Scientist: The target is a DNA-binding protein from Pseudomonadota, possibly just one domain: MHQQSTITPSSFPPLDQETRPTVSTAAAAYYLDRKMQTLHIWACKENGPVRPVRVHGRLAWPVAEIRRVLGVEG

The starting antibody Fv, numbered sequentially along each chain, is: VH: EVQLVESGGGLVQPGGSLRLSCAASGFTIRNDNMHWVRQAPGKGLEWVARIIPILDLIRYADSVKGRFTISADTSKNTAYLQMNSLRAEDTAVYYCSRLKTTTTKIFEVWGQGTLVTVSS VL: DIQMTQSPSSLSASVGDRVTITCRASQDIRSGVAWYQQKPGKAPKLLIYSTSTLQSGVPSRFSGSRSGTDFTLTISSLQPEDFATYYCQQRVTLLRTFGQGTKVEIK

A model of the two together, with the target as the first chain:
């Protein structure tokens, strides 16, 4: 039984099962419980709690940083 | 000095309400993981709720969902737990705790707790 | 959801003994376990996080390890100040789950 319900019907794995070192803005928004627009603003203004890197011009969000901000381990 | 001080505990009737405060000093709570954890007399620890103020990210234990509300006022550097529809099983010492993770270290601090007694 | 089953519920040991406390997770949680010490009337104190990393200021006689979903807290040489109740906690999800606790009594 979930203590909290999943908000988005999504194909993204739970964060504790995420094995990729970086994820798309859509996945990062899902993990951080934020709209993608918020993450785009963070990327543009460089003022968010998680900073993306650019890989071939696309945004990639480090999973280790997402886990650190959320205070989860693993 | 980094400190958390809980307040607002006391005796309350079943069905009543109480608001707990967790005042932080020596750091600002905006970017931190703030938690409430309770311990019924003679029992183990039970996590209750968490908030990350910068994300407005909030989660609750199933046992309190719908009755308790966690919040933070960053201008007062204080986290709160609003407890409604209180039951006898909510009787416990309520602790707040702070977790901050950097790339190299974890900082964790706990308050000394505030007692909530729910009894007729 | 993730349950943490802790054993034993209590134990008695002498100063100098090696003490082992075990916590079993209901699913794979990788290394996401913390260990807490709590003395009567006091708030819990973090000893170990991420399975084996000692928190600053914690004596080196405390250590943690993992085998699959089994996690172990070890006190290599029990001291009188180690009388306390110990809790494991999973930290891999946005929720938190404590084990039931192990009371360590010193003879």
């Amino acid at each position: 039984m979930h203590q909290q319900s999943t908000i988005t019907p999504s194909s993204f794995p739970p964060l504790d099962q995420e094995t990729r070192p970086t994820v798309s803005t859509a996945a990062a928004a899902y993990y951080l419980d934020r709209k993608m627009q918020t993450l785009h603003i963070w990327a543009c203004k460089e003022n968010g709690p998680v900073r993306p890197v650019r890989v071939h011009g696309r945004l990639a969000w480090p999973v280790a940083e997402i886990r650190r901000v959320l205070g989860v381990e693993g | 000095e980094v400190q958390l001080v809980e307040s607002g505990g006391g005796l309350v009737q079943p069905g009543g309400s109480l608001r707990l405060s967790c005042a932080a000093s020596g750091f600002t709570i905006r970017n931190d993981n703030m938690h409430w954890v309770r311990q019924a007399p003679g029992k183990g620890l039970e996590w209750v709720a968490r908030i990350i103020p910068i994300l407005d990210l909030i989660r609750y234990a199933d046992s309190v969902k719908g009755r308790f509300t966690i919040s933070a006022d960053t201008s007062k550097n204080t986290a709160y737990l609003q407890m409604n529809s209180l039951r006898a099983e909510d009787t416990a010492v309520y602790y707040c705790s702070r977790l901050k993770t950097t790339t190299t270290k974890i900082f964790e601090v706990w308050g000394q707790g505030t007692l909530v007694t729910v009894s007729s | 959801d993730i349950q943490m089953t802790q054993s034993p519920s209590s134990l008695s040991a002498s100063v100098g003994d090696r003490v082992t406390i075990t916590c079993r997770a209901s699913q794979d949680i990788r290394s996401g376990v913390a260990w807490y010490q709590q003395k009567p009337g006091k708030a819990p104190k973090l000893l170990i996080y991420s399975t084996s990393t000692l928190q600053s200021g914690v004596p080196s006689r405390f250590s943690g390890s993992r085998s699959g979903t089994d996690f172990t807290l070890t006190i290599s040489s029990l001291q009188p100040e180690d009388f306390a109740t110990y809790y494991c906690q999973q930290r891999v999800t946005l929720l938190r789950t404590f084990g039931q606790g192990t009371k360590v009594e010193i003879k």

Where do they meet?

Colleague: Mainly along the target's C-terminal stretch, Arg68 to Gly74, and around its Asp33, Arg34, Trp42 and Pro49. All structures and binding outcomes here are computed, not measured.

Scientist: Heavy-chain Leu99 rests on target Gly71, and light-chain Val92 on target Asp16. What do Leu99 to Arg and Val92 to Ile do?

Colleague: Predicted binding decreases. Ile92 keeps its contact and Arg99 pairs with target Glu73, but heavy-chain Arg59 loses its salt bridge to target Asp33, possibly outweighing that gain.

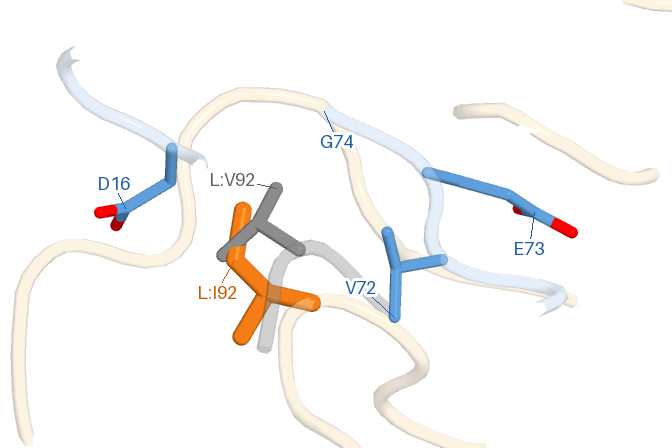
Light-chain Val92 to Ile near target Asp16, with the old side chain gray, the new orange and the target blue. Throughout, dashed lines are the polar contacts of just the one model drawn; the text goes by what most predictions agree on, which may be fewer bonds.

Scientist: Heavy-chain Thr103 grazes target Glu65 and Arg68; light-chain Arg30 hydrogen-bonds to target Gly74, near the like-charged Arg67. Is Thr103 to Arg with Arg30 to Lys and heavy-chain Leu99 to Tyr stronger or weaker?

Colleague: Stronger, as modelled; this becomes the working design. Arg103 bridges to Glu65, Tyr99 covers Gly71, and Lys30 leaves Gly74 and Arg67. Added attraction and reduced repulsion may both help.

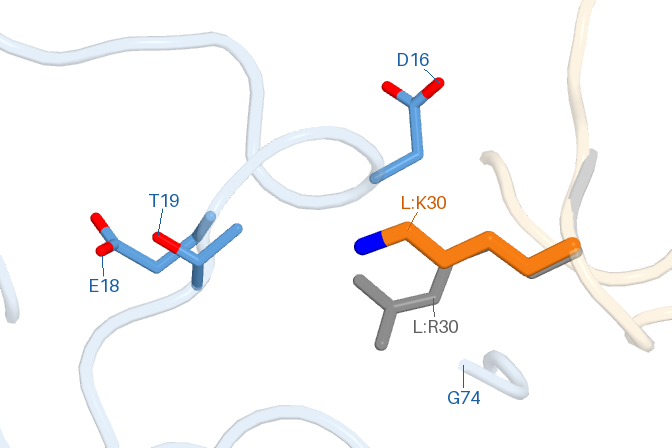
Light-chain Arg30 to Lys near target Asp16, Thr19 and Gly74.

Scientist: Light-chain Gly32 brushes target Glu73, which light-chain Arg91 holds through packing, a backbone hydrogen bond and a salt bridge. True or false: Gly32 to His with Arg91 to Leu binds better.

Colleague: False, it is predicted to fall far behind, with no reliable binding arrangement. Leucine cannot pair with a carboxylate, which may remove an anchor.

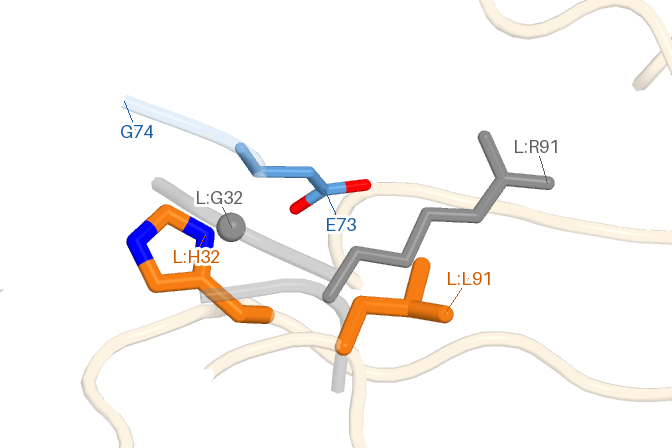
Light-chain Arg91 to Leu and Gly32 to His near target Glu73.

Scientist: Heavy-chain Thr101 lies against target Arg68; light-chain Ser31 skims target Glu73. What follows Thr101 to Leu and Ser31 to Thr?

Colleague: Computed binding stays put, so neither is kept. Leu101 preserves the packing and Thr31 makes no lasting contact. Heavy-chain Tyr99 gains a hydrogen bond to Glu73, without evident benefit.

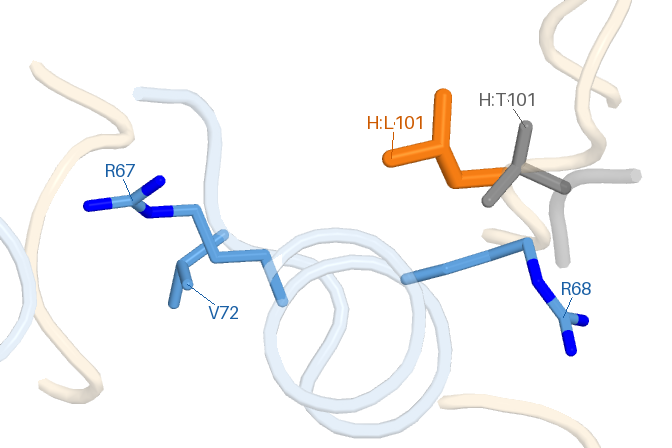
Heavy-chain Thr101 to Leu near target Arg68.

Scientist: Heavy-chain Asn33 and light-chain Arg96 hydrogen-bond to the target backbone at Val69 and Gly71, respectively. Stronger or weaker with Asn33 to Arg and Arg96 to Asp?

Colleague: Far weaker, the prediction says. Arg33 bonds to Gly71 instead, while Asp96 disengages. Aspartate cannot donate hydrogen bonds to backbone carbonyls, which probably contributes.

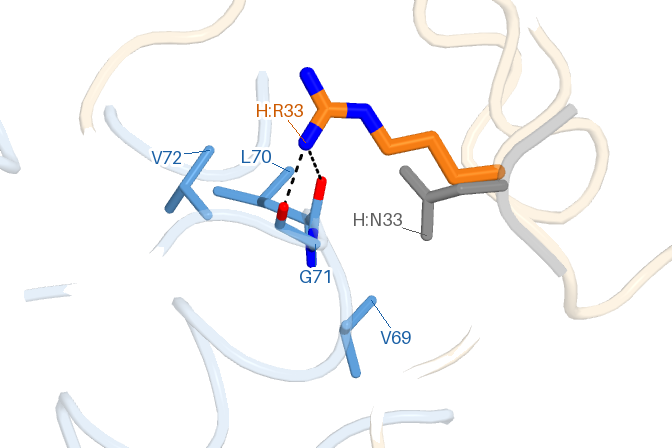
Heavy-chain Asn33 to Arg near target Val69 and Gly71.

Scientist: Heavy-chain Leu55 packs against target Trp42 and Val69, its backbone bonding to target Arg34. True or false: Leu55 to Ile with light-chain Arg91 to His improves binding.

Colleague: False, predicted binding drops sharply. Ile55 trades Val69 packing for Arg34. His91 lacks the salt bridge to target Glu73, and light-chain Ser50 loses its backbone bond there, so both patches may suffer.

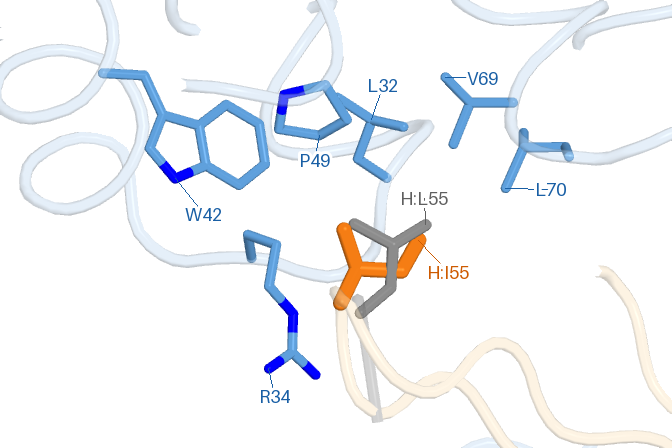
Heavy-chain Leu55 to Ile near target Arg34, Trp42 and Val69.

Scientist: Light-chain framework residue Tyr49 just reaches target Glu73. What about Tyr49 to Trp with heavy-chain Leu55 to His?

Colleague: Expected binding decreases. Trp49 stays peripheral, while His55 leaves target Trp42 and Val69 for Gly48 and Pro49. Neighboring packing and the bridge to target Glu65 disappear, suggesting this polar ring fits poorly.

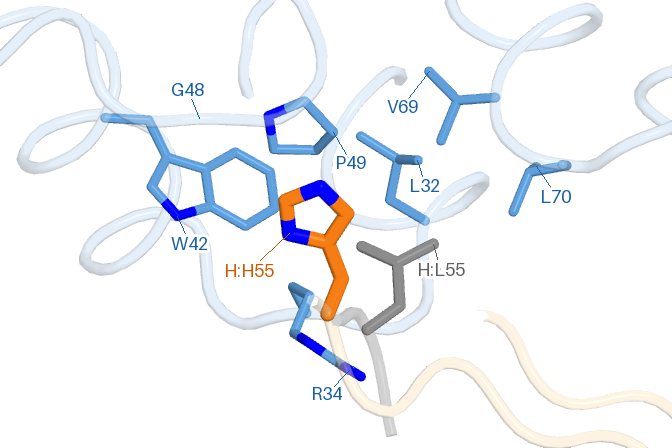
Heavy-chain Leu55 to His near target Trp42, Gly48 and Pro49.

Scientist: Heavy-chain Arg50 hydrogen-bonds to target Leu70's backbone; heavy-chain Leu57 grazes target Leu32, Asp33 and Leu70. Stronger or weaker with Arg50 to His and Leu57 to Val?

Colleague: Weaker, as computed. Both replacements make only glancing contact, and histidine seems too short to maintain the hydrogen bond.

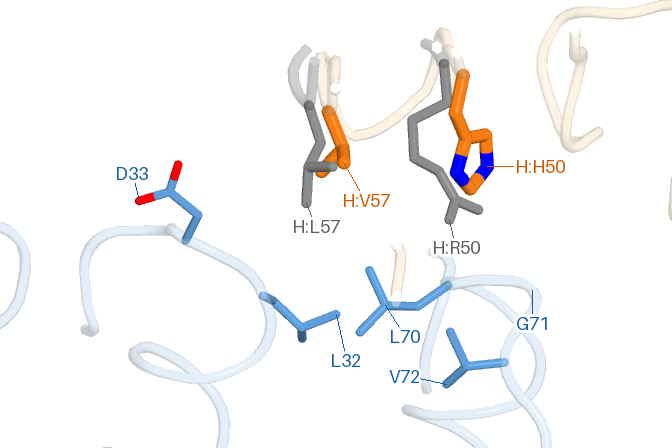
Heavy-chain Leu57 to Val and Arg50 to His near target Leu32 and Leu70.

Scientist: Heavy-chain Ile52 packs against target Leu70; heavy-chain Arg30 has no stable contact. True or false: Ile52 to Thr with Arg30 to Tyr wins.

Colleague: True, in the prediction, and both join the working design. Thr52 merely brushes target Val69 and Tyr30 stays clear, so the contacts don't explain the gain.

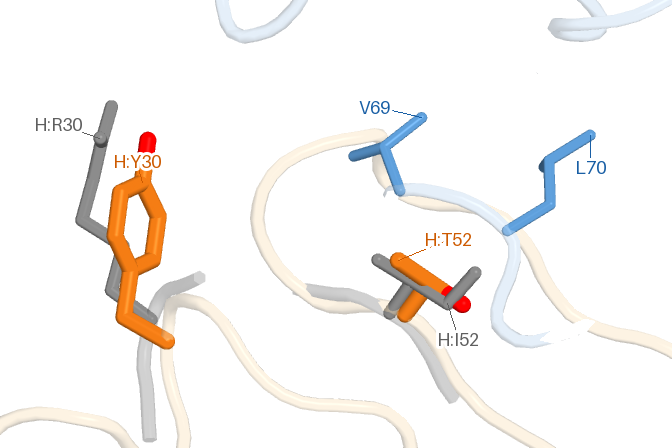
Heavy-chain Ile52 to Thr and Arg30 to Tyr, with target Val69 and Leu70.

Scientist: Heavy-chain Asn33 now skims target Arg68 through Gly71, Arg59 pairs with target Asp33, and Tyr99 covers target Gly71. What follows Asn33 to Gly, Arg59 to Tyr and Tyr99 to His?

Colleague: Modelled binding falls steeply. Gly33 loses contact, Tyr59 forfeits the salt bridge and His99 hardly reaches Gly71. Any of these losses could be responsible.

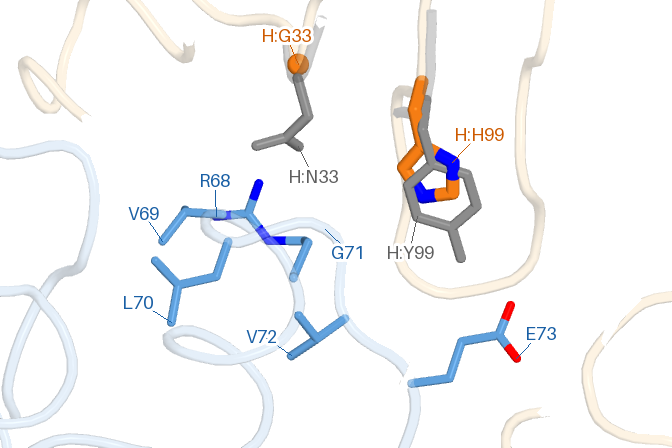
Heavy-chain Asn33 to Gly and Tyr99 to His near target Val69 and Gly71.

Scientist: Heavy-chain Leu55 now nestles among target Leu32, Trp42, Val69 and Leu70. Stronger or weaker with Leu55 to Trp and heavy-chain Tyr99 to Phe?

Colleague: Much weaker, by prediction. Phe99 still covers target Gly71. Trp55 gives up Trp42 and takes target Pro49, which heavy-chain Ile54 loses. The ring may be too bulky, though the missing tyrosine hydroxyl could also matter.

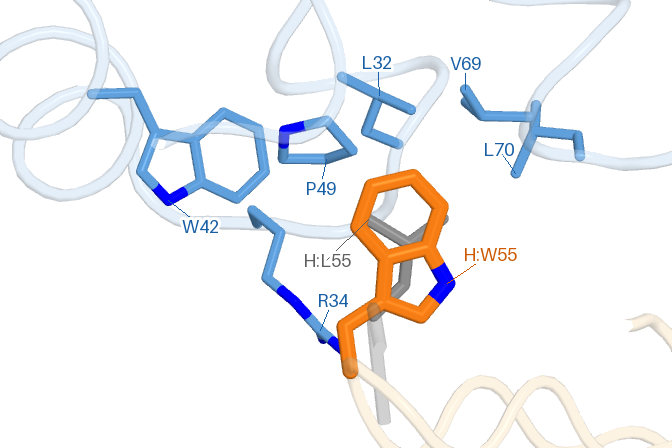
Heavy-chain Leu55 to Trp near target Trp42 and Pro49.

Scientist: Light-chain Ile29 and Thr51 have no persistent target contacts. True or false: Ile29 to Val with Thr51 to Ala comes out ahead.

Colleague: False, a tie is predicted, and the working design stands. Both remain off the interface, which probably explains the tolerance.

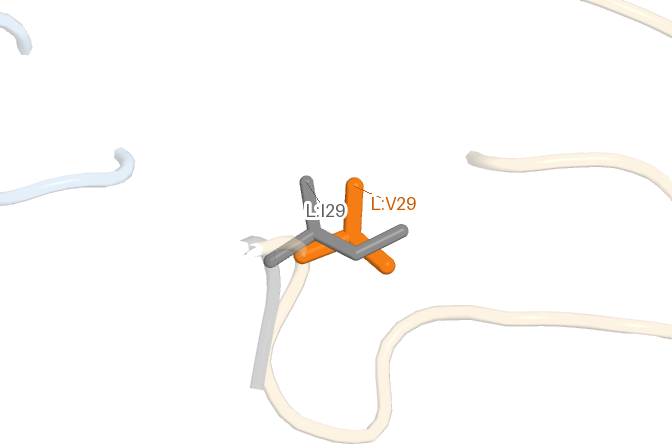
Light-chain Ile29 to Val, with no target residue nearby.

Scientist: Back at target Glu73, what do light-chain Gly32 to His and Arg91 to Lys do?

Colleague: Predicted binding decreases. His32 hydrogen-bonds to target Glu73 and Gly74, but Lys91, despite keeping the backbone bond, forms no salt bridge. Positive charge alone seems insufficient; arginine's reach and shape may matter.

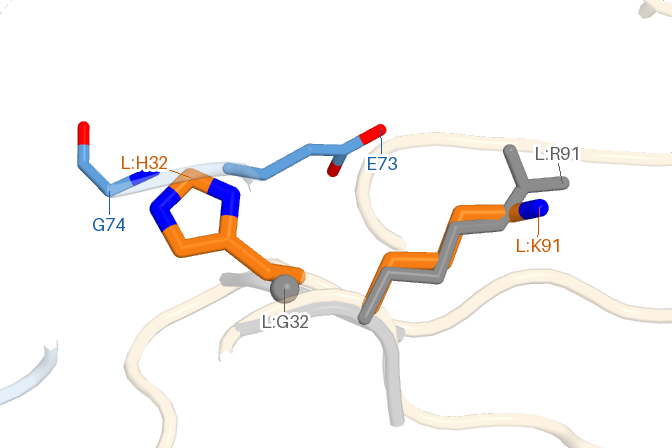
Light-chain Arg91 to Lys and Gly32 to His near target Glu73 and Gly74.

Scientist: Stronger or weaker with light-chain Ser31 to Tyr, at the fringe of target Glu73, plus the noncontacting Ile29 to Val?

Colleague: Neither; the modelled binding is equivalent, and they aren't kept. Even tyrosine only grazes Glu73 and Val29 stays away, presumably leaving the interface intact.

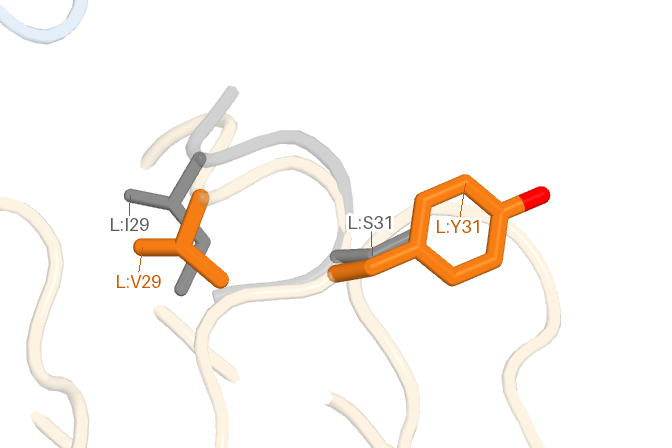
Light-chain Ser31 to Tyr and Ile29 to Val, with no target residue drawn.

Scientist: Heavy-chain Arg103 bridges to target Glu65 and leans on target Arg68. True or false: Arg103 to Lys with heavy-chain Asn33 to Leu does better.

Colleague: False, it is expected to do far worse. Lys103 disengages, while Leu33 packs on target Gly71 but has no side-chain hydrogen-bonding group. Either could be costly.

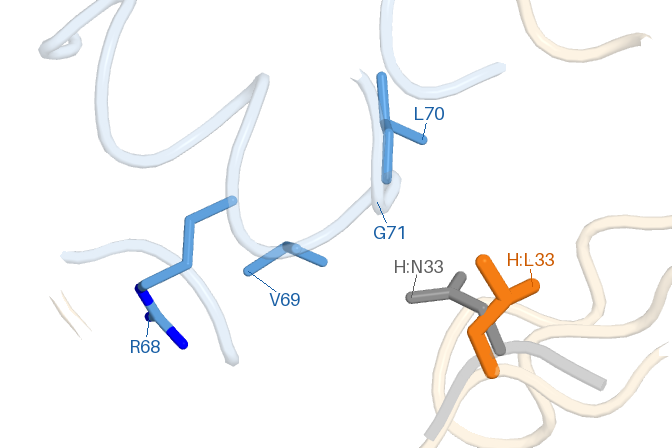
Heavy-chain Asn33 to Leu near target Val69 and Gly71.

Scientist: What about heavy-chain Arg50 to Thr, at the backbone bond to target Leu70, with light-chain Tyr49 to Leu, beside target Glu73?

Colleague: Computed binding drops greatly. Leu49 packs against Glu73, but Thr50 loses contact. As with histidine, the shorter side chain apparently cannot reach the backbone.

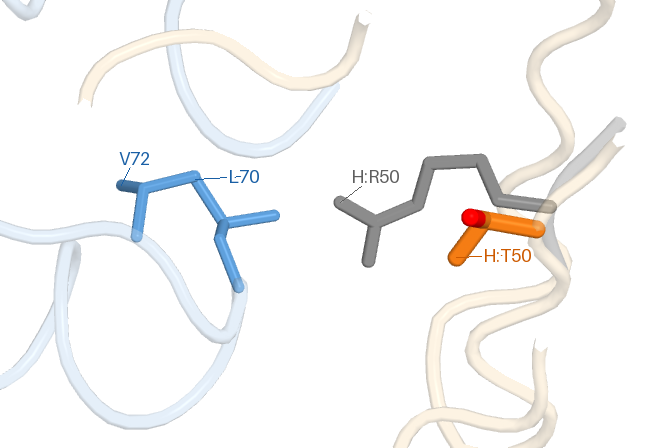
Heavy-chain Arg50 to Thr near target Leu70 and Val72.

Scientist: Heavy-chain Pro53 and Ile58 make no regular target contact. Stronger or weaker with Pro53 to Val and Ile58 to Pro?

Colleague: Stronger, as predicted, and both enter the working design. Neither engages the target, but heavy-chain Thr52 now packs on target Val69 and light-chain Leu94 on target Val72, while heavy-chain Leu55 leaves target Leu32. Relocating the proline may reshape the loop.

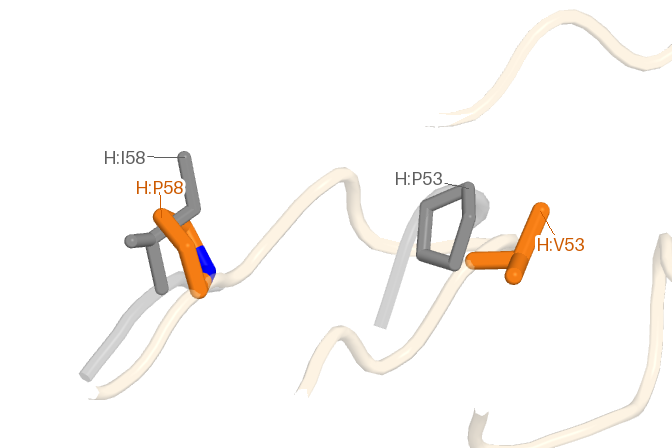
Heavy-chain Pro53 to Val and Ile58 to Pro, with no target residue nearby.

Scientist: Heavy-chain Lys105 also lacks steady contact. True or false: Lys105 to Arg with light-chain Ile29 to Val outperforms the working design.

Colleague: False, they tie in the prediction. Both stay off the target. Light-chain Ser50 loses its backbone bond to target Glu73 and light-chain Lys30 nears target Arg67, at no apparent cost.

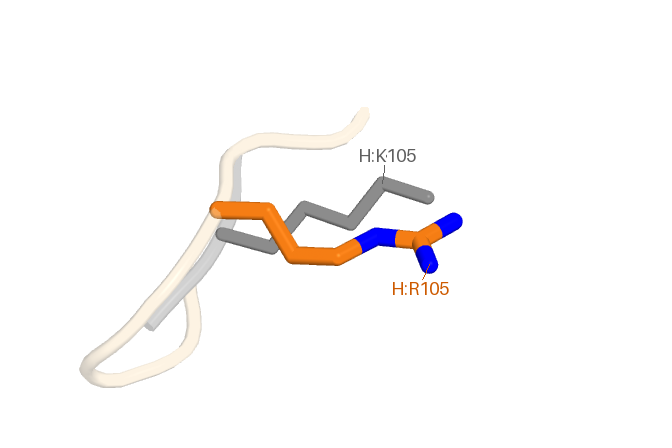
Heavy-chain Lys105 to Arg, with no target residue nearby.

Scientist: Which design is best overall?

Colleague: The one combining heavy-chain Arg30 to Tyr, Ile52 to Thr, Pro53 to Val, Ile58 to Pro, Leu99 to Tyr and Thr103 to Arg with light-chain Arg30 to Lys. It is predicted to bind far better than the start, with a confidently modelled interface: VH: EVQLVESGGGLVQPGGSLRLSCAASGFTIYNDNMHWVRQAPGKGLEWVARITVILDLPRYADSVKGRFTISADTSKNTAYLQMNSLRAEDTAVYYCSRYKTTRTKIFEVWGQGTLVTVSS VL: DIQMTQSPSSLSASVGDRVTITCRASQDIKSGVAWYQQKPGKAPKLLIYSTSTLQSGVPSRFSGSRSGTDFTLTISSLQPEDFATYYCQQRVTLLRTFGQGTKVEIK

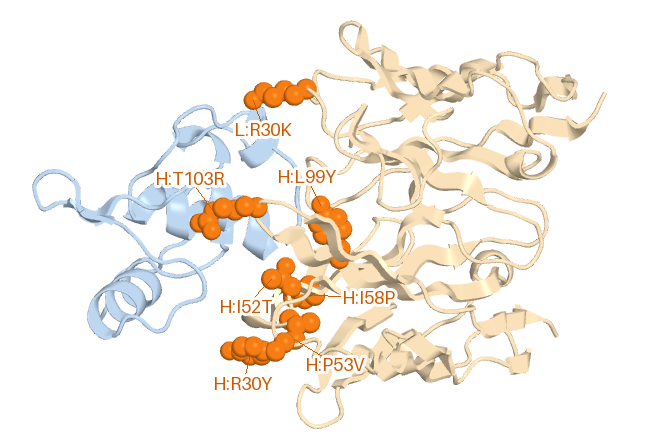
The final complex, target pale blue and binder pale orange, with changed side chains as orange spheres.

Scientist: So what does this target want?

Colleague: The predictions favor arginines facing its acidic residues: light-chain Arg91 at Glu73, heavy-chain Arg59 at Asp33 and heavy-chain Arg103 at Glu65. They favor hydrogen-bond donors along its Val69 to Gly71 backbone, from heavy-chain Asn33 and Arg50 and light-chain Arg96. For packing, they favor heavy-chain Leu55 against target Trp42 and Val69, and heavy-chain Tyr99 over target Gly71, with valine at 53 and proline at 58 possibly shaping the CDR-H2 loop.

Substitutions came in groups, so individual credit remains inferred. Still, the predictions argue against shortening those arginines, even to lysine, removing the donors, or putting rings or isoleucine at heavy-chain 55.